# Side-chain replacements in a nanobody against a lipocalin-like protein

The target is a lipocalin-like domain-containing protein, possibly just one domain of it. The site consists largely of loops, with neighbouring helix and strand residues.

Target sequence: MKKRITLLSLLFLVATTIISCKKDTTSLKARMMGKWMISKIETTGYTAAETLNDPTKLNGTVTYGSTADYIDFKSNNDDQVELSLKGNRTIGTYTITYEDQFTMDLNDGLNYAAVNSITTTQFQFTSTINNRIKKVYYLTK

Starting nanobody (VHH) sequence: QLQLVESGGGLVQAGGSMRLSCAASRNIIDDIVGWHRQAPGKQRELVAKIFDGLTFYADSVKGRFTISRDNTKNTVYLQMNSLKVEDTAVYYCAAYDFAESKYYWGQGTQVTVSS

This is the structural model for those sequences.
Amino acid sequence: MKKRITLLSLLFLVATTIISCKKDTTSLKARMMGKWMISKIETTGYTAAETLNDPTKLNGTVTYGSTADYIDFKSNNDDQVELSLKGNRTIGTYTITYEDQFTMDLNDGLNYAAVNSITTTQFQFTSTINNRIKKVYYLTK
Amino acid sequence: QLQLVESGGGLVQAGGSMRLSCAASRNIIDDIVGWHRQAPGKQRELVAKIFDGLTFYADSVKGRFTISRDNTKNTVYLQMNSLKVEDTAVYYCAAYDFAESKYYWGQGTQVTVSS
Repeated sequence: MKKRITLLSLLFLVATTIISCKKDTTSLKARMMGKWMISKIETTGYTAAETLNDPTKLNGTVTYGSTADYIDFKSNNDDQVELSLKGNRTIGTYTITYEDQFTMDLNDGLNYAAVNSITTTQFQFTSTINNRIKKVYYLTK
Repeated sequence: QLQLVESGGGLVQAGGSMRLSCAASRNIIDDIVGWHRQAPGKQRELVAKIFDGLTFYADSVKGRFTISRDNTKNTVYLQMNSLKVEDTAVYYCAAYDFAESKYYWGQGTQVTVSS
């Protein structure tokens, strides 16, 4: 949380000078690219009616962690993302929008995602759908 | 292919309790399992569902019914307390298979609540 404000201040300075003295080749895309195993997803924002009418719409924390549970941010020219949950595979697209933000177009709708943390082995982000549904993905490599 | 077999239904006095069981022919730990009911002249409605320890209930049964599972027996339960005449219905077990995007249904068990 504190680092986010500091990071935004640094980004603002870099954006205003254009002639940055430091070349930073570590892009979000380079750091997030590839296959990540899903350990859990925390979901909020579905209404009671939605959760009763659709078996897959659940608020709360769902544990994953099998080889059938992954998200793969592919490096191909179409920037495809493959999501597999309990063996149900879908393919969508992703787009990097800012230093720590991206979108995903998946079967649950257009996801506006913000990175909470990312290392070489752990990746956590919060996705927002329809300005209401929030999903926090906990990923590992 | 998944087979579901309900048991435990029957006749009970209003205010009483009953437990339904749903035995599955395979491990259902990765399935969303629910109890539905259909009263005479009404549409089938979801009563409760369970997935990964998360539970959901229709408003009409909250506080009275509890869904639970025993993964060692591939069985899901519906504990029904403070039963009302309006709870009279055929109760169906259903499991949603994520990989197939498909429901599997049991044949149902009758619950009759007498006044």

Every verdict on binding comes from a computed assessment of a predicted structure, and nothing is measured. Numbering runs sequentially along each chain, and CDR1 to CDR3 are the nanobody's variable loops. Each mutant is made from, and compared with, the parent sequence, meaning the best binder design so far.

1. Problem: What does phenylalanine in place of Tyr57, in CDR2, do? Solution: The mutant comes out about level in the prediction, so Tyr57 stays. Tyrosine only grazes target Leu52, and phenylalanine makes no lasting contact, suggesting that the hydroxyl contributes little. Binder Phe56 also loses its contact with target Leu58, at no evident cost.

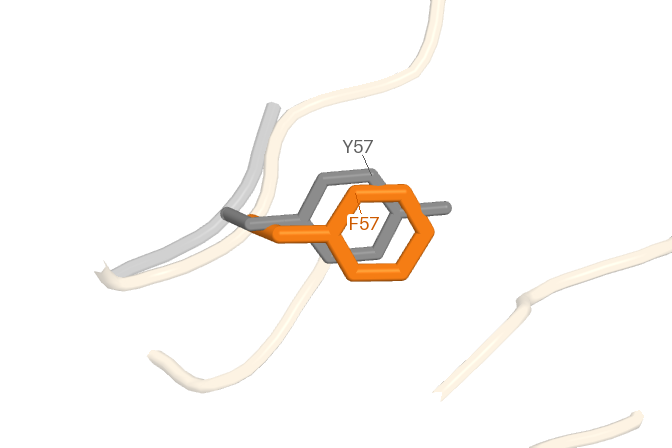
Phenylalanine (orange) in place of Tyr57 (gray), with no target residue (blue in other close-ups) near enough to be drawn. These views use one predicted model apiece and draw its polar contacts as dashes; the text goes by what most predictions agree on, which may be fewer bonds.

2. Problem: How does glutamate in place of Asp30, in CDR1, fare? Solution: It gives a poorer predicted binder. Aspartate rests against target Lys86 and forms a salt bridge with it, whereas the mutant cannot be placed reliably on the target. Glutamate keeps the charge but adds a methylene group, so the position of that charge may matter.

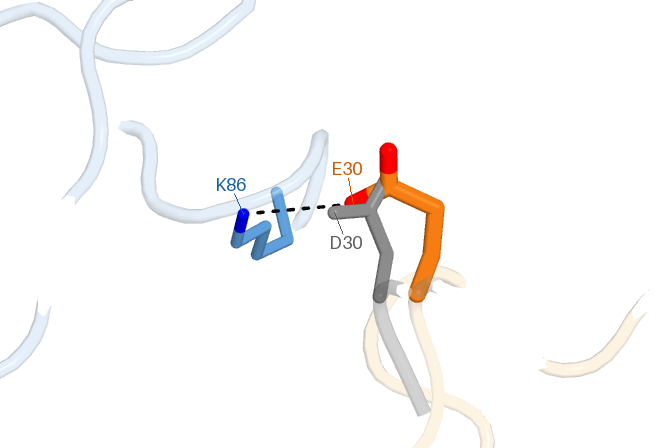
Glutamate in place of Asp30, beside target Lys86.

3. Problem: What follows from lysine in place of Tyr96, in CDR3? Solution: This mutant is far less likely to bind, by the model. Tyrosine lies against target Pro55 and Thr56, and with lysine no dependable complex emerges. Aromatic rings stack well on proline, and a flexible, charged chain is probably a poor substitute.

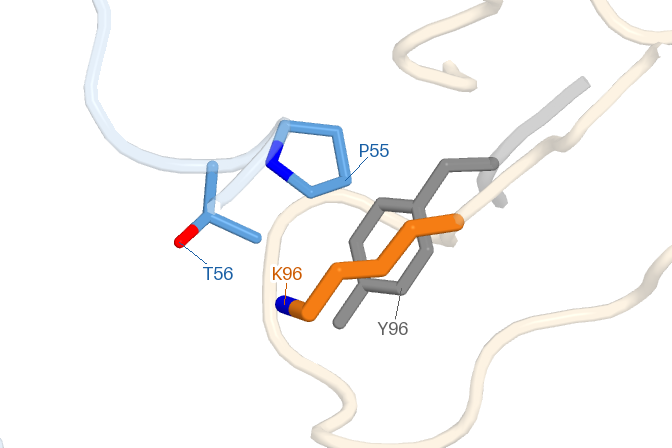
Lysine in place of Tyr96, with target Pro55 and Thr56.

4. Problem: What is the effect of tryptophan in place of Tyr57? Solution: Predicted binding hardly changes, and the parent sequence stands. The larger ring only brushes target Leu52, as tyrosine does, consistent with a position at the fringe of the interface.

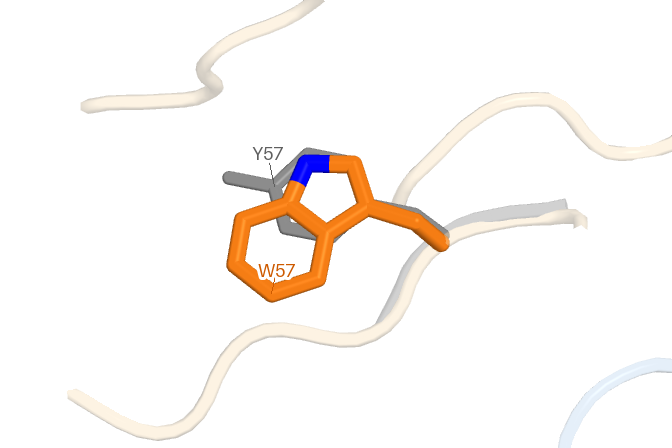
Tryptophan in place of Tyr57, with no target residue close enough to show.

5. Problem: How does methionine in place of Tyr96 compare? Solution: The replacement is expected to reduce affinity. The tyrosine's packing against target Pro55 and Thr56 gives way to an uncertain binding arrangement. Nonpolar character alone seems insufficient here, perhaps because this surface suits a flat ring.

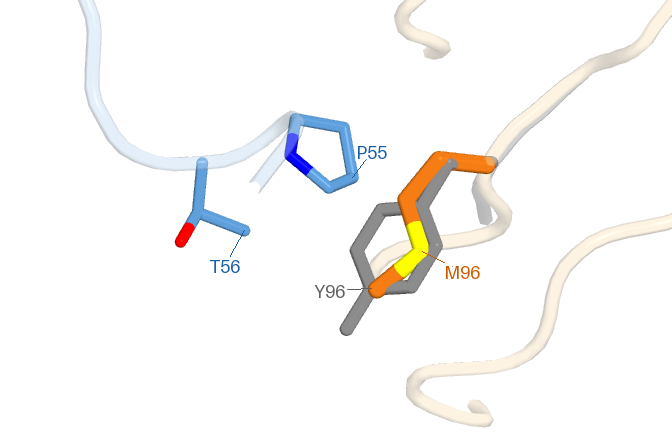
Methionine in place of Tyr96, near target Pro55 and Thr56.

6. Problem: What happens with aspartate in place of Phe51, in CDR2? Solution: The mutant comes out behind in the prediction. Phenylalanine sits against target Leu58, Val62 and Lys86, while the mutant has no trustworthy placement. Despite the nearby lysine, burying a carboxylate beside two hydrocarbon side chains is probably costly.

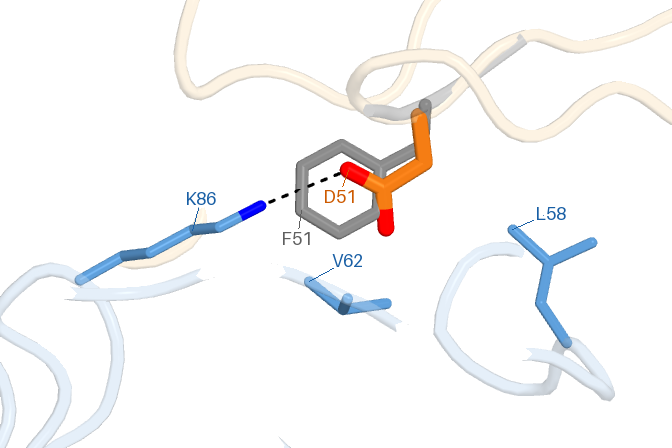
Aspartate in place of Phe51, with target Leu58, Val62 and Lys86.

7. Problem: What happens with leucine in place of Phe51? Solution: The mutant is a better predicted binder and becomes the parent sequence. Leucine keeps the contacts with target Leu58 and Val62, though here not Lys86. New packing joins binder Lys49 to target Leu58, binder Phe56 to target Leu52, and binder Ala99 to target Gly87. Meanwhile, binder Asp30 and Phe56 stop packing against target Lys86 and Leu58, respectively. A smaller side chain that is still hydrophobic may let the surrounding interface settle more comfortably.

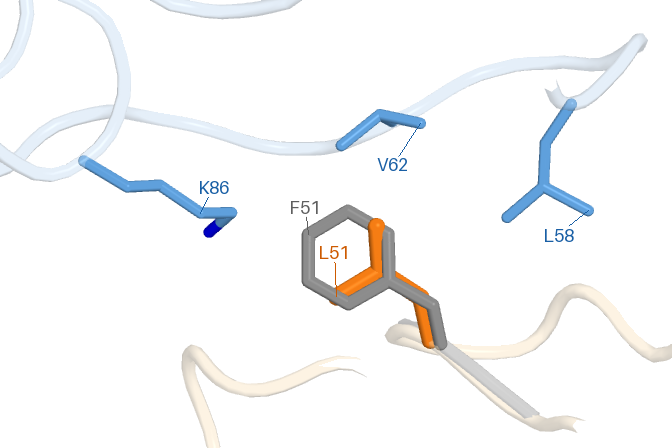
Leucine in place of Phe51, with target Leu58, Val62 and Lys86.

8. Problem: How does aspartate in place of Phe56, in CDR2, fare? Solution: By the model, it is about as likely to bind, and the parent sequence is retained. The ring's packing against target Ala48, Thr51 and Leu52 is exchanged for a hydrogen bond to Thr51. Binder Lys49 also gains a hydrogen bond to the backbone of target Lys57. These polar gains may offset the lost packing.

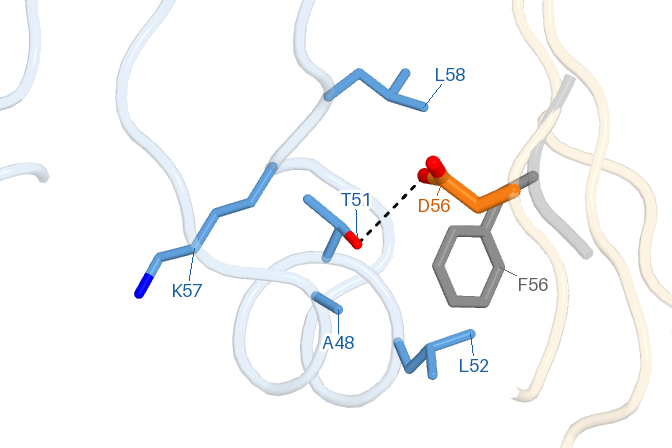
Aspartate in place of Phe56, near target Ala48, Thr51, Leu52 and Lys57.

9. Problem: What does asparagine in place of Phe98, in CDR3, do? Solution: It is expected to reduce affinity sharply. Phenylalanine presses against target Thr56 and Lys86 while its backbone hydrogen-bonds to target Asn88. No reliable arrangement is found with asparagine, whose small polar group presumably cannot fill the ring's space.

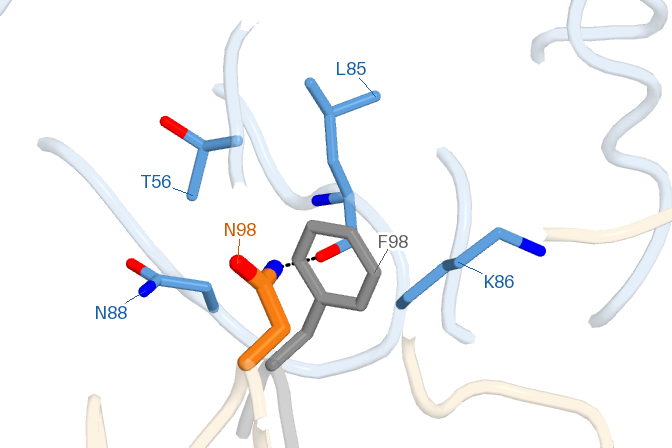
Asparagine in place of Phe98, among target Thr56, Leu85, Lys86 and Asn88.

10. Problem: What is the effect of valine in place of Ile32, in CDR1? Solution: The mutant comes out ahead in the prediction, so Val32 joins Leu51 in the parent sequence. Isoleucine packs against target Pro55, which valine, one carbon smaller, scarcely reaches. No new contact appears, so the contacts do not explain the gain.

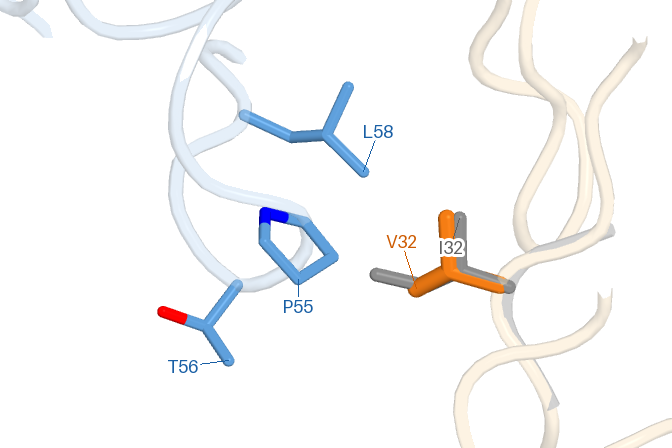
Valine in place of Ile32, near target Pro55, Thr56 and Leu58.

11. Problem: How does serine in place of Phe98 compare? Solution: The result is a much poorer predicted binder. The backbone hydrogen bond to target Asn88 survives, but the packing against target Thr56 and Lys86 disappears. This points to the side chain as a major part of the position's contribution.

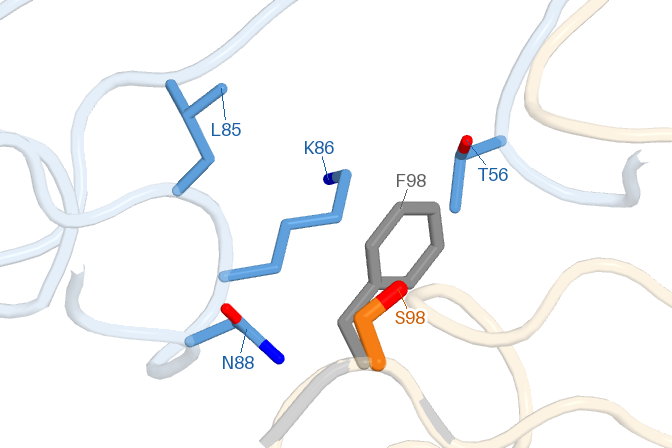
Serine in place of Phe98, among target Thr56, Leu85, Lys86 and Asn88.

12. Problem: What follows from phenylalanine in place of Asp30? Solution: The mutant falls far behind in the prediction. The salt bridge to target Lys86 is lost, and the ring only skims that residue. Binder Val32 gains packing against target Pro55, apparently too little to make up for the missing charge pair.

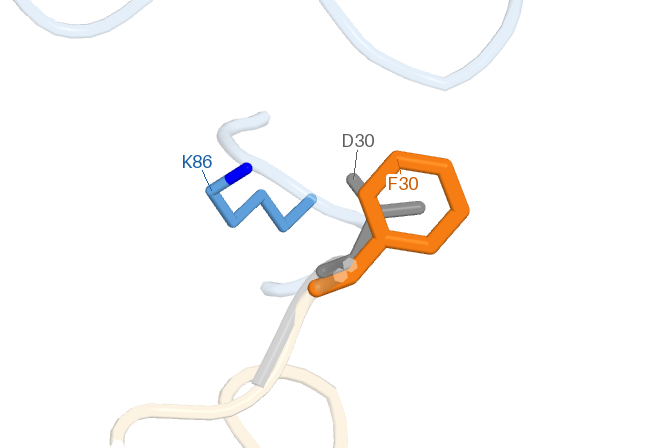
Phenylalanine in place of Asp30, beside target Lys86.

13. Problem: What does arginine in place of Ala99, in CDR3, do? Solution: Expected affinity is essentially unchanged, and Ala99 stays. Alanine fits against target Gly87, whereas arginine makes only glancing contact with target Lys86, Gly87 and Asn88. Binder Val32 gains contact with target Pro55. The long side chain seems tolerated without finding a useful partner.

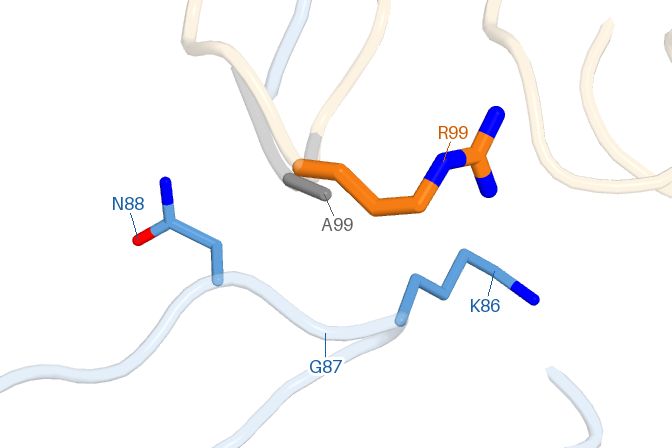
Arginine in place of Ala99, alongside target Lys86, Gly87 and Asn88.

14. Problem: How does isoleucine in place of Phe98 fare? Solution: By the model, binding becomes far less likely. Isoleucine retains only a faint contact with target Thr56, losing those with target Lys86 and Asn88. Binder Leu51 parts from target Val62 and from Lys86, which it touches in the current parent sequence. Binder Asp52 trades its hydrogen bond to the backbone of target Thr63 for a salt bridge with Lys86. Target Pro55 gains packing from binder Val32 and a backbone hydrogen bond from binder Lys49, but these do not compensate. The ring's size and shape therefore seem to matter beyond its hydrophobicity.

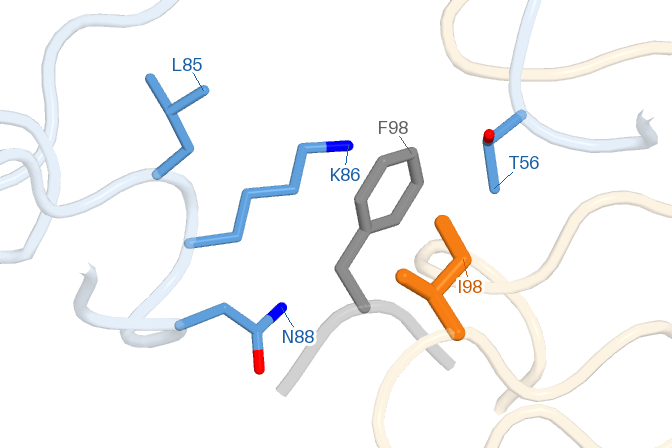
Isoleucine in place of Phe98, among target Thr56, Leu85, Lys86 and Asn88.

15. Problem: What happens with methionine in place of Tyr103, in CDR3? Solution: The prediction is roughly a tie, leaving the parent sequence unchanged. Both side chains lean on target Pro55, and binder Val32 also packs there in the mutant. Unlike binder position 96, this one apparently manages without a ring.

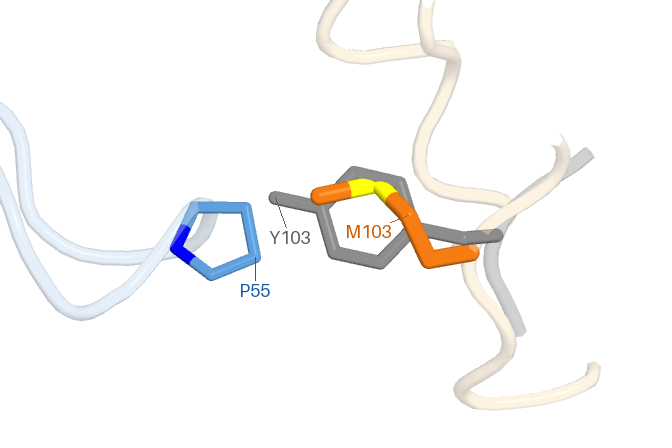
Methionine in place of Tyr103, next to target Pro55.

16. Problem: What is the effect of valine in place of Phe56? Solution: The replacement is expected to enhance affinity and is carried forward. Valine gives up target Ala48 but still packs against target Thr51 and Leu52, while binder Leu54 gains contact with target Leu58. As the aspartate mutant also suggests, the ring is dispensable, and a compact nonpolar group may let CDR2 fit more closely.

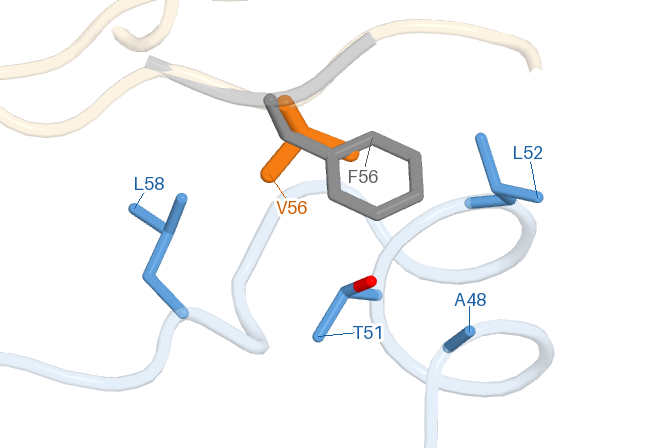
Valine in place of Phe56, near target Ala48, Thr51, Leu52 and Leu58.

The best design overall carries leucine in place of Phe51, valine in place of Ile32 and valine in place of Phe56. It is a far better predicted binder than the starting nanobody, and its interface is modelled with confidence.

Final sequence: QLQLVESGGGLVQAGGSMRLSCAASRNIIDDVVGWHRQAPGKQRELVAKILDGLTVYADSVKGRFTISRDNTKNTVYLQMNSLKVEDTAVYYCAAYDFAESKYYWGQGTQVTVSS

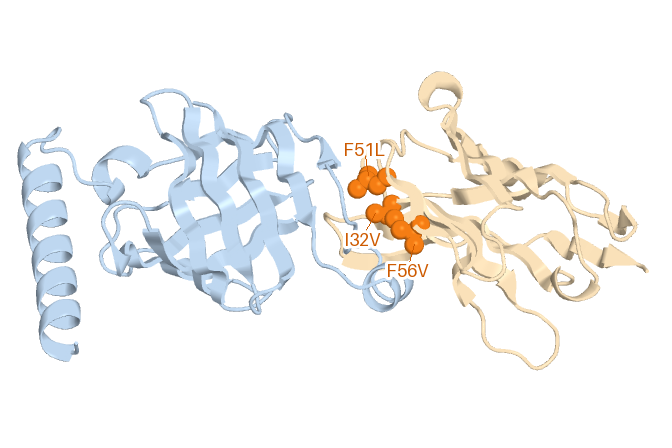
The final complex, with the target pale blue, the binder pale orange, and binder Val32, Leu51 and Val56 as orange spheres.

Against this target, the predictions favor two aromatic anchors in CDR3: Tyr96 against target Pro55 and Thr56, and Phe98 against target Thr56 and Lys86. They also favor a short acid, binder Asp30, paired with target Lys86. Compact hydrophobic side chains do best at binder position 51, facing target Leu58 and Val62, at 56, facing target Thr51 and Leu52, and at 32, near target Pro55.

Binder Lys49 and Asp52 hydrogen-bond to the target backbone, and binder Ser101 to target Asn88, although no mutant tests their importance. Binder positions 57, 99 and 103 tolerate the replacements tried without clear benefit. The predictions argue against removing the binder's ring at 96 or 98, lengthening or removing its acid at 30, and putting a carboxylate at 51.